# Fitting a minibinder to endoribonuclease YbeY

How can a small helical protein grip a surface where greasy and polar side chains lie side by side? This site on endoribonuclease YbeY, from the Patescibacteria group, mixes leucine, valine and phenylalanine with serine, asparagine and glutamate across several strands and a neighbouring helix. Burying hydrocarbon is generally favourable, but burying a polar group strips it of water, so a binder has to balance the two.

Target sequence: MINVLNSTKIKNPIANKKLQEIKDAILGKRYELSVVLVDNKTSKKLNIENRKKDKPANVLSFPLDEKAGEIFLDLETKKESEEFEMSYKKYLTFLFIHGCLHLKGYDHGAEMEKLEDKFIKKFFN

Starting binder, 67 residues: MNAAEYGAIIDELIERANKSGVPPTTKFTLELAREQVDRIRTAEELAEFASWADGALPFYRRLIEAN

Here is the predicted structure of the unmutated complex.
């Protein structure tokens, strides 16, 4: 189960069905994922309160249970997508994959980077 | 269900979350949803919110009740 709340006025370019397919592939169909789409103001507040960083976060993941979690995805990341030479939609897809892999238990490193590349190729054309 | 009814459900869940052991991010999500209800202006916006709320509110209620 995936639940997607868009708390912003920014249209999400990724269809909920695509988010569901990505979540199922990484976390499994029985995993319950709450996705909250946020702006820079909201992601900054979350980052201050939970990581003591005074800046927006691109994606934040919080496990809730063994088979449940929350992802906060910042939709105001177009500048960052240009810095990584990705389309806006591709970058958001990458961020969501990144968030799901963290909930699966992966940390930054070569293995996670290979999985990110695999899943972006699978779900982004 | 209309926007006022969703608002009332979310207000109850926030109150219960304040008295439970749920993570602060769960309350944060419910507060964002409560603000979203206040911004609903059209039937399309209500339908979009309902598509989230009908799955998510039972999930958050279950999480709150378990803690």
């Amino acid at each position: 189960m995936i639940n997607v709340l868009n708390s912003t006025k920014i249209k999400n370019p990724i269809a909920n069905k695509k988010l569901q397919e990505i979540k199922d592939a990484i976390l499994g169909k029985r995993y319950e994922l709450s996705v909250v789409l946020v702006d820079n103001k909201t992601s900054k507040k979350l980052n201050i309160e939970n990581r003591k960083k005074d800046k927006p976060a691109n994606v934040l993941s919080f496990p809730l249970d063994e088979k449940a979690g929350e992802i906060f995805l910042d939709l105001e990341t177009k500048k960052e997508s240009e810095e990584f030479e990705m389309s806006y939609k591709k970058y958001l897809t990458f961020l969501f994959i990144h968030g799901c892999l963290h909930l699966k238990g992966y940390d930054h490193g070569a293995e996670m980077e290979k999985l990110e590349d695999k899943f972006i190729k699978k779900f982004f054309n | 269900m209309n926007a006022a009814e969703y608002g009332a459900i979310i207000d109850e869940l926030i109150e219960r979350a304040n008295k439970s052991g749920v993570p602060p991010t769960t309350k944060f999500t419910l507060e964002l949803a409560r603000e979203q209800v206040d911004r609903i202006r059209t039937a399309e916006e209500l339908a979009e919110f309902a598509s989230w709320a009908d799955g998510a509110l039972p999930f958050y209620r279950r999480l709150i009740e378990a803690n």

The binder meets the site mainly through helices 2 and 3. All structures and binding outcomes here are computed predictions, not measurements. Each variant is made from, and compared with, the best design so far. Residues belong to the binder unless marked as the target's.

## 1. Y60L

Does Y60L make the binder–target association less stable?

Result: No, predicted stability is about the same. On helix 3, Y60 hydrogen-bonds to target S34 and E70, while leucine finds no lasting contact. T29 also loses its bond to target E70, but T26 starts bonding to that glutamate, which may compensate. The starting design stays.

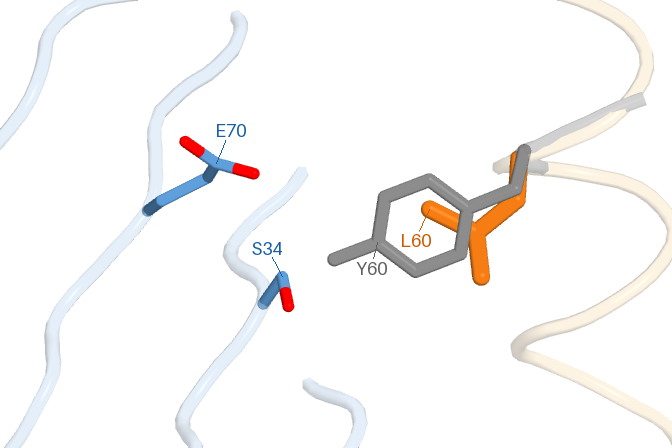
Y60L beside target S34 and E70, with the old side chain gray, the new one orange and target residues blue. These views use one predicted model apiece and draw its polar contacts as dashes; only those that persist from model to model count as bonds in the text.

## 2. F49W

Does the binder bind the target better with F49W?

Result: No, modelled binding is about the same. Either ring at this helix 3 position only grazes target L5, so the extra bulk seems to add little. L32 loses its contacts with target S7 and T42 at no evident cost. F49 is retained.

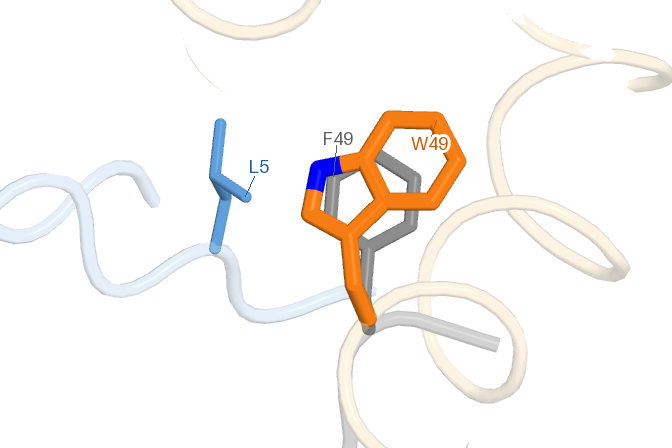
F49W beside target L5.

## 3. Q36T+F59M

Would Q36T+F59M leave the binder binding any differently from the best design so far?

Result: Yes, it is predicted to bind more strongly. On helix 2, Q36 only skims target L5, N6 and S7, whereas the short, branched threonine settles against L5. On helix 3, methionine keeps F59's contact with target E32 but gives up target L64 and A68.

Elsewhere, W52 gains a hydrogen bond to target S34 and Y60 presses against target S34 and E70, while T29 slips off target V36 and L32 off target S7. A snugger fit along the strands may explain the gain, but neither mutation can be credited alone. Both are carried forward.

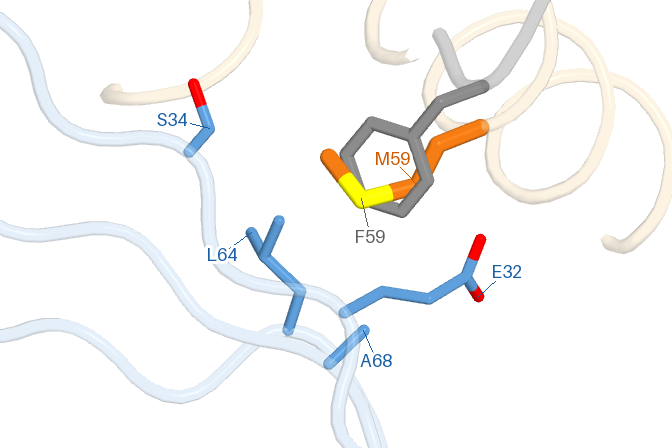
F59M with target E32, S34, L64 and A68.

## 4. A3V

Is the A3V variant an improvement over the best design so far?

Result: No, it is predicted to be on par. Neither side chain at this helix 1 position keeps contact with the target, so the added methyl groups presumably have nothing to grip. A3 stays.

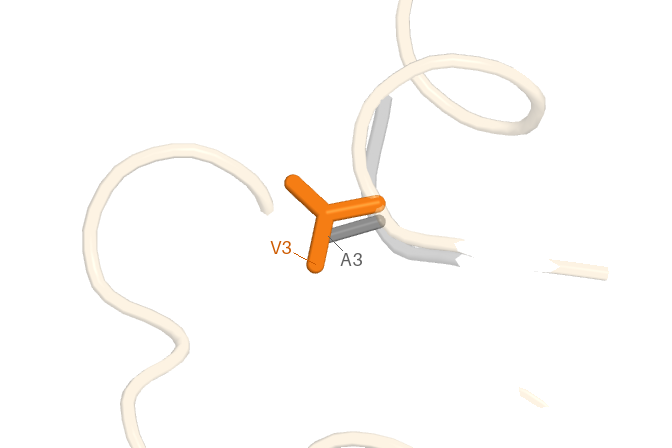
A3V, with no target residue close enough to draw.

## 5. W52F

Is W52F an upgrade for binding?

Result: Yes, it is a predicted upgrade. Like tryptophan, phenylalanine reaches from helix 3 to lie across target N3, V4 and L5. The hydrogen bond to target S34 goes, as does Y60's packing against that serine, while L32 regains target S7. The smaller ring may fit the strand more comfortably, and the lost bond appears dispensable. W52F is carried forward.

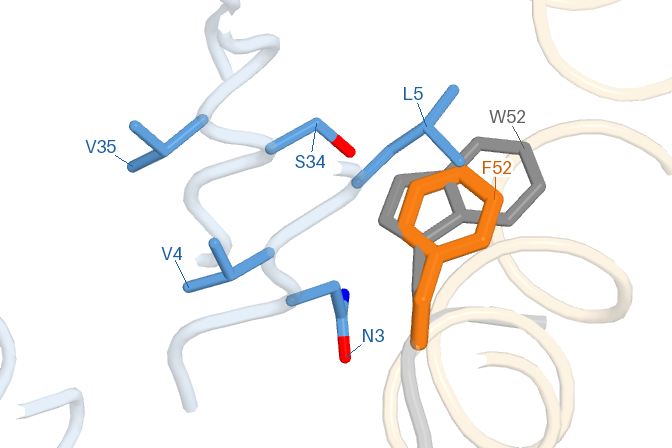
W52F with target residues including N3, V4, L5 and S34.

## 6. F28W+T36M

If we introduce F28W+T36M, should we expect the binder to improve?

Result: No, expect a decline. Both positions are on helix 2. Tryptophan keeps F28's contacts with target T42, K45 and L46, but trades target F72 for packing and a hydrogen bond with target E49. Methionine extends beyond target L5 to N6 and S7.

Meanwhile, L32 leaves target T42, and R39 loses its hydrogen bond to the backbone of target S7. The larger side chains may gain contacts at their neighbours' expense, though their effects cannot be separated. Neither is kept.

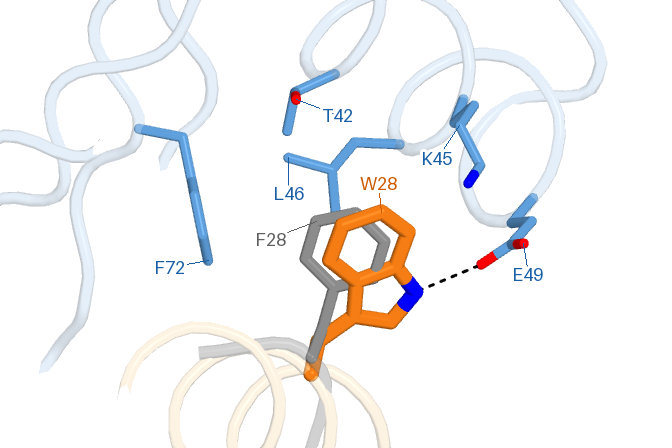
F28W with target T42, K45, L46, E49 and F72.

## 7. F49M

Does F49M make the association less stable?

Result: No, computed stability is about the same. F49 now rests against target L5. Methionine only brushes that leucine, but A33 comes into contact with it, perhaps making up the difference. F49 stays.

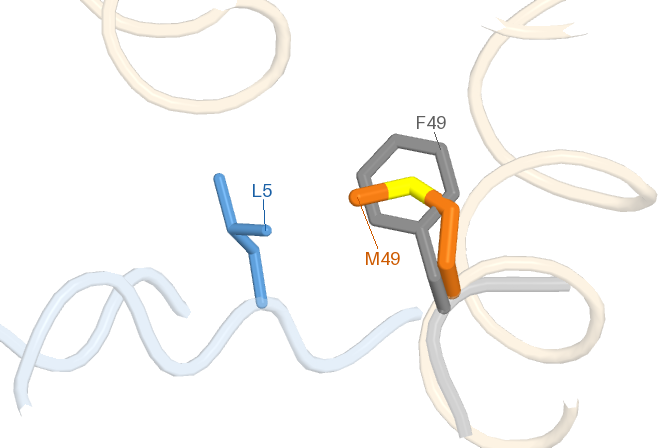
F49M beside target L5.

## 8. T29H

Does the binder bind the target better with T29H?

Result: No, predicted binding is far worse. On helix 2, T29 hydrogen-bonds to target E70 and, in this comparison, touches target V36. Histidine contacts target S34, V36 and F72, bonding to S34 instead of E70.

Y60 loses its own bond to target S34, T26 picks up target E70, and L32 shifts from target S7 to V36 and F72. The ring probably crowds a polar network that suits a small hydroxyl side chain. T29 is retained.

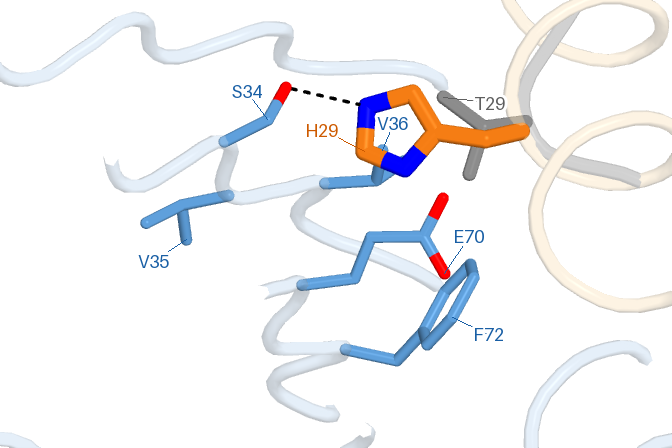
T29H with target S34, V35, V36, E70 and F72.

## 9. T26V

Would T26V leave the binder binding any differently?

Result: Yes, it is modelled to bind more strongly. Both side chains at this helix 2 position merely graze target L64 and E70, so the contacts do not explain the gain. Valine swaps a hydroxyl for a methyl, which might favour the helix or make partial burial cheaper. T26V is carried forward.

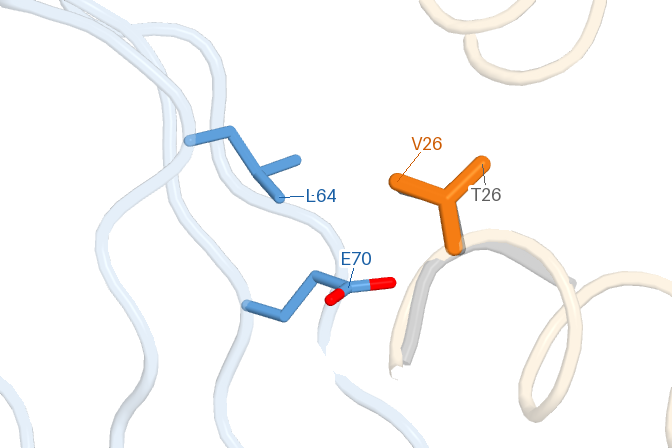
T26V beside target L64 and E70.

## 10. R16L

Is the R16L variant an improvement over the best design so far?

Result: No, predicted binding is on par. The mutation removes a positive charge from helix 1, where neither residue steadily engages the target. R16 stays.

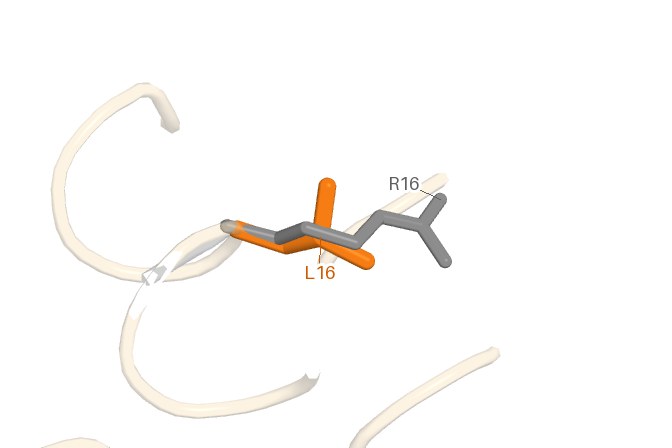
R16L, with no target residue near enough to show.

## 11. L32R+M59L

Is L32R+M59L an upgrade for binding?

Result: No, the prediction is a sideways move. On helix 2, arginine gives up L32's packing against target S7 and T42 and puts a positive charge near the positive target K45. On helix 3, leucine preserves M59's contact with target E32, while L63 loses target D65. These changes look unfavourable, so the contacts leave the even outcome unexplained. Neither mutation is kept.

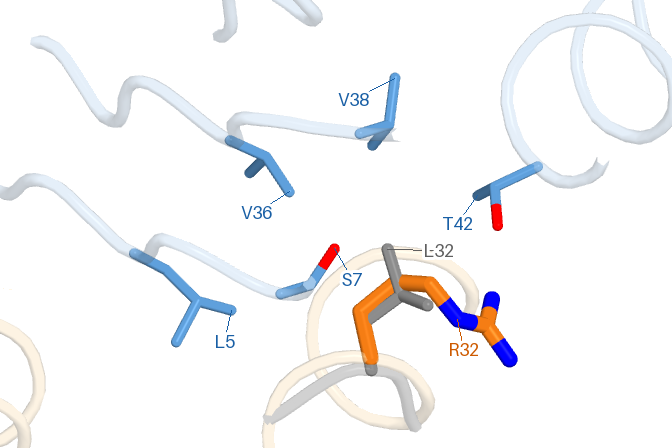
L32R with target L5, S7, V36, V38 and T42.

## 12. T25R+R62Y

If we introduce T25R+R62Y, should we expect the binder to improve?

Result: No, expect a steep decline. On helix 2, T25 nestles against target F62 and F72 and hydrogen-bonds to target E70. Arginine keeps only the F62 contact. On helix 3, tyrosine replaces R62's salt bridge to target E32 with a faint touch on target D65. P23, in a loop, also leaves target L64.

Losing partners for both glutamates is a plausible cause, but either mutation could carry most of the cost. Both are dropped.

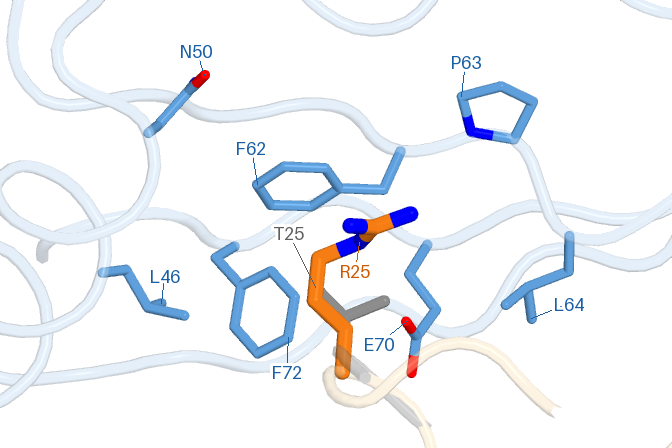
T25R with target residues including F62, L64, E70 and F72.

## 13. T42S+E44D

Does T42S+E44D in the binder make the association less stable?

Result: No, modelled stability is about the same. The binder's T42 lies in a loop and E44 in helix 3. Each mutation trims a carbon while keeping the functional group, and neither position holds a target contact before or after. Neither is adopted.

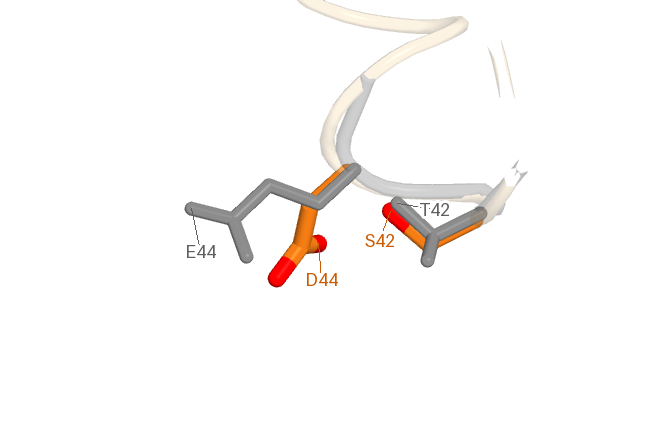
T42S+E44D, with no target residue close enough to draw.

## 14. F49W+Y60Q

Does the binder bind the target better with F49W+Y60Q?

Result: No, predicted binding is worse. On helix 3, tryptophan loosens F49's contact with target L5. Glutamine loses Y60's hydrogen bonds to target S34 and E70 and scarcely reaches the latter.

F49W alone is neutral in the starting design, which casts suspicion on Y60Q. Yet Y60L sheds the same bonds there without harm. Perhaps T26 offers a backup bond that the V26 side chain cannot, but this pair isolates neither mutation. Both are dropped.

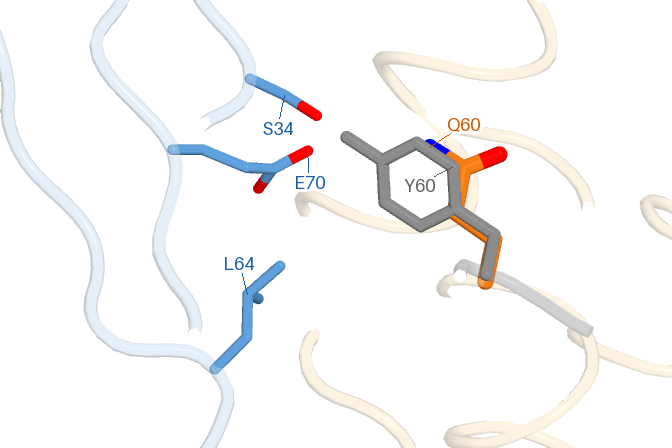
Y60Q with target S34, L64 and E70.

## 15. V26L

Would V26L leave the binder binding any differently?

Result: No, computed binding is essentially unchanged. The longer leucine reaches from helix 2 to rest on target L64, which valine only skims, and Y60 joins it there. Added contact does not always bring a predicted gain. V26 stays.

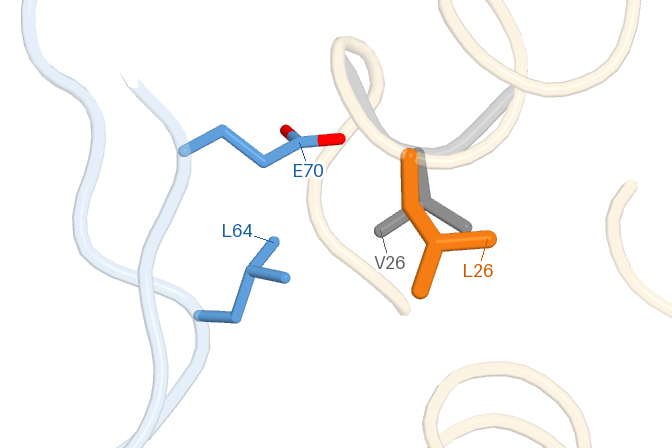
V26L beside target L64 and E70.

## 16. A56I

Is the A56I variant an improvement over the best design so far?

Result: No, it is a large predicted step backward. On helix 3, A56 sits against target N3. Isoleucine also reaches target S34, while Y60, one turn along, loses its bond to that serine and its packing against target E70. L63 loses target D65. The branched side chain probably acts as a wedge where there is room for little more than a methyl. A56 is retained.

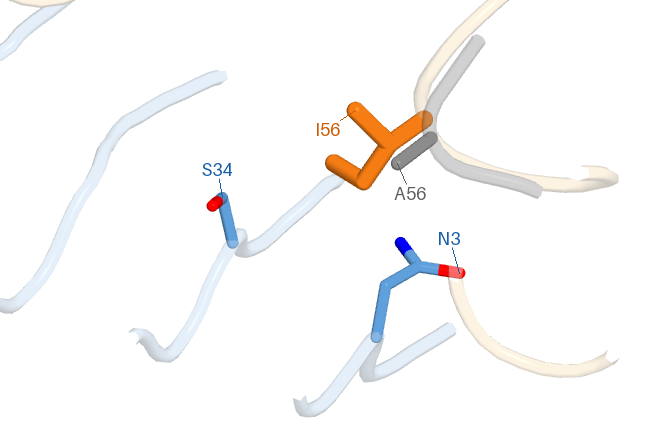
A56I beside target N3 and S34.

## 17. F52L

Is F52L an upgrade for binding?

Result: No, it is a major predicted downgrade. Leucine on helix 3 still touches target V4 and L5 but misses N3. T36 loses target L5 and L63 loses target D65, although M59 and Y60 move against target S34. Since both tryptophan and phenylalanine cover target N3, a flat ring seems important for spanning this strand. F52 stays.

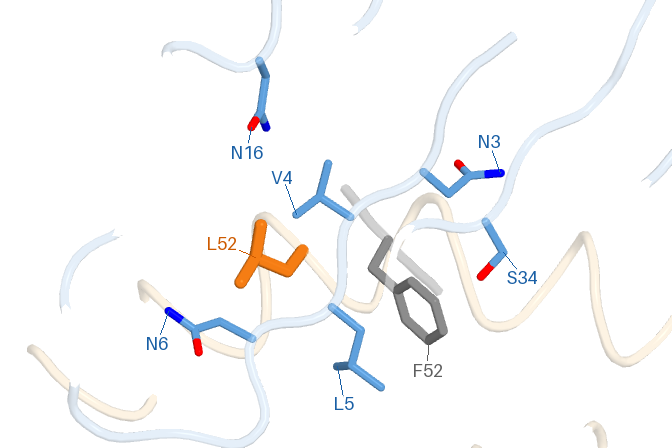
F52L with target residues including N3, V4, L5 and S34.

## The resulting design

The best design overall carries T26V+Q36T+W52F+F59M. It is predicted to bind far better than the start, and its interface is modelled with confidence.

Final sequence: MNAAEYGAIIDELIERANKSGVPPTVKFTLELARETVDRIRTAEELAEFASFADGALPMYRRLIEAN

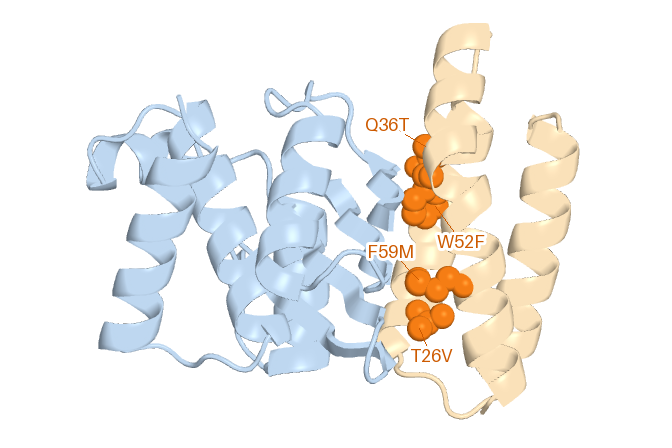
The final complex, with the target pale blue, the binder pale orange and side chains that differ from the start as orange spheres.

## What this target wants from a binder

On helix 2, the predictions favour small hydroxyl side chains at 25 and 29 to bond with target E70. Around them, the best design places F28 against the target's helix and F72, a nonpolar residue at 26, and R39 at the backbone of target S7. T36 rests on target L5, though its benefit is seen only together with M59.

On helix 3, they favour phenylalanine at 52 across target N3, V4 and L5, with a small alanine at 56. Y60 links target S34 and E70, R62 pairs with target E32, and L63 joins the loop's P23 in covering target L64. Position 49 tolerates other hydrophobic residues, and the mutations tried away from the interface make little difference.

The predictions argue against bulk at 29 or 56 and against losing the ring at 52. Paired mutations also warn against enlarging 28 and 36 together, replacing T25 and R62 together, or combining F49W with Y60Q. Overall, they favour side chains that fit the available space and leave their neighbours' polar contacts intact.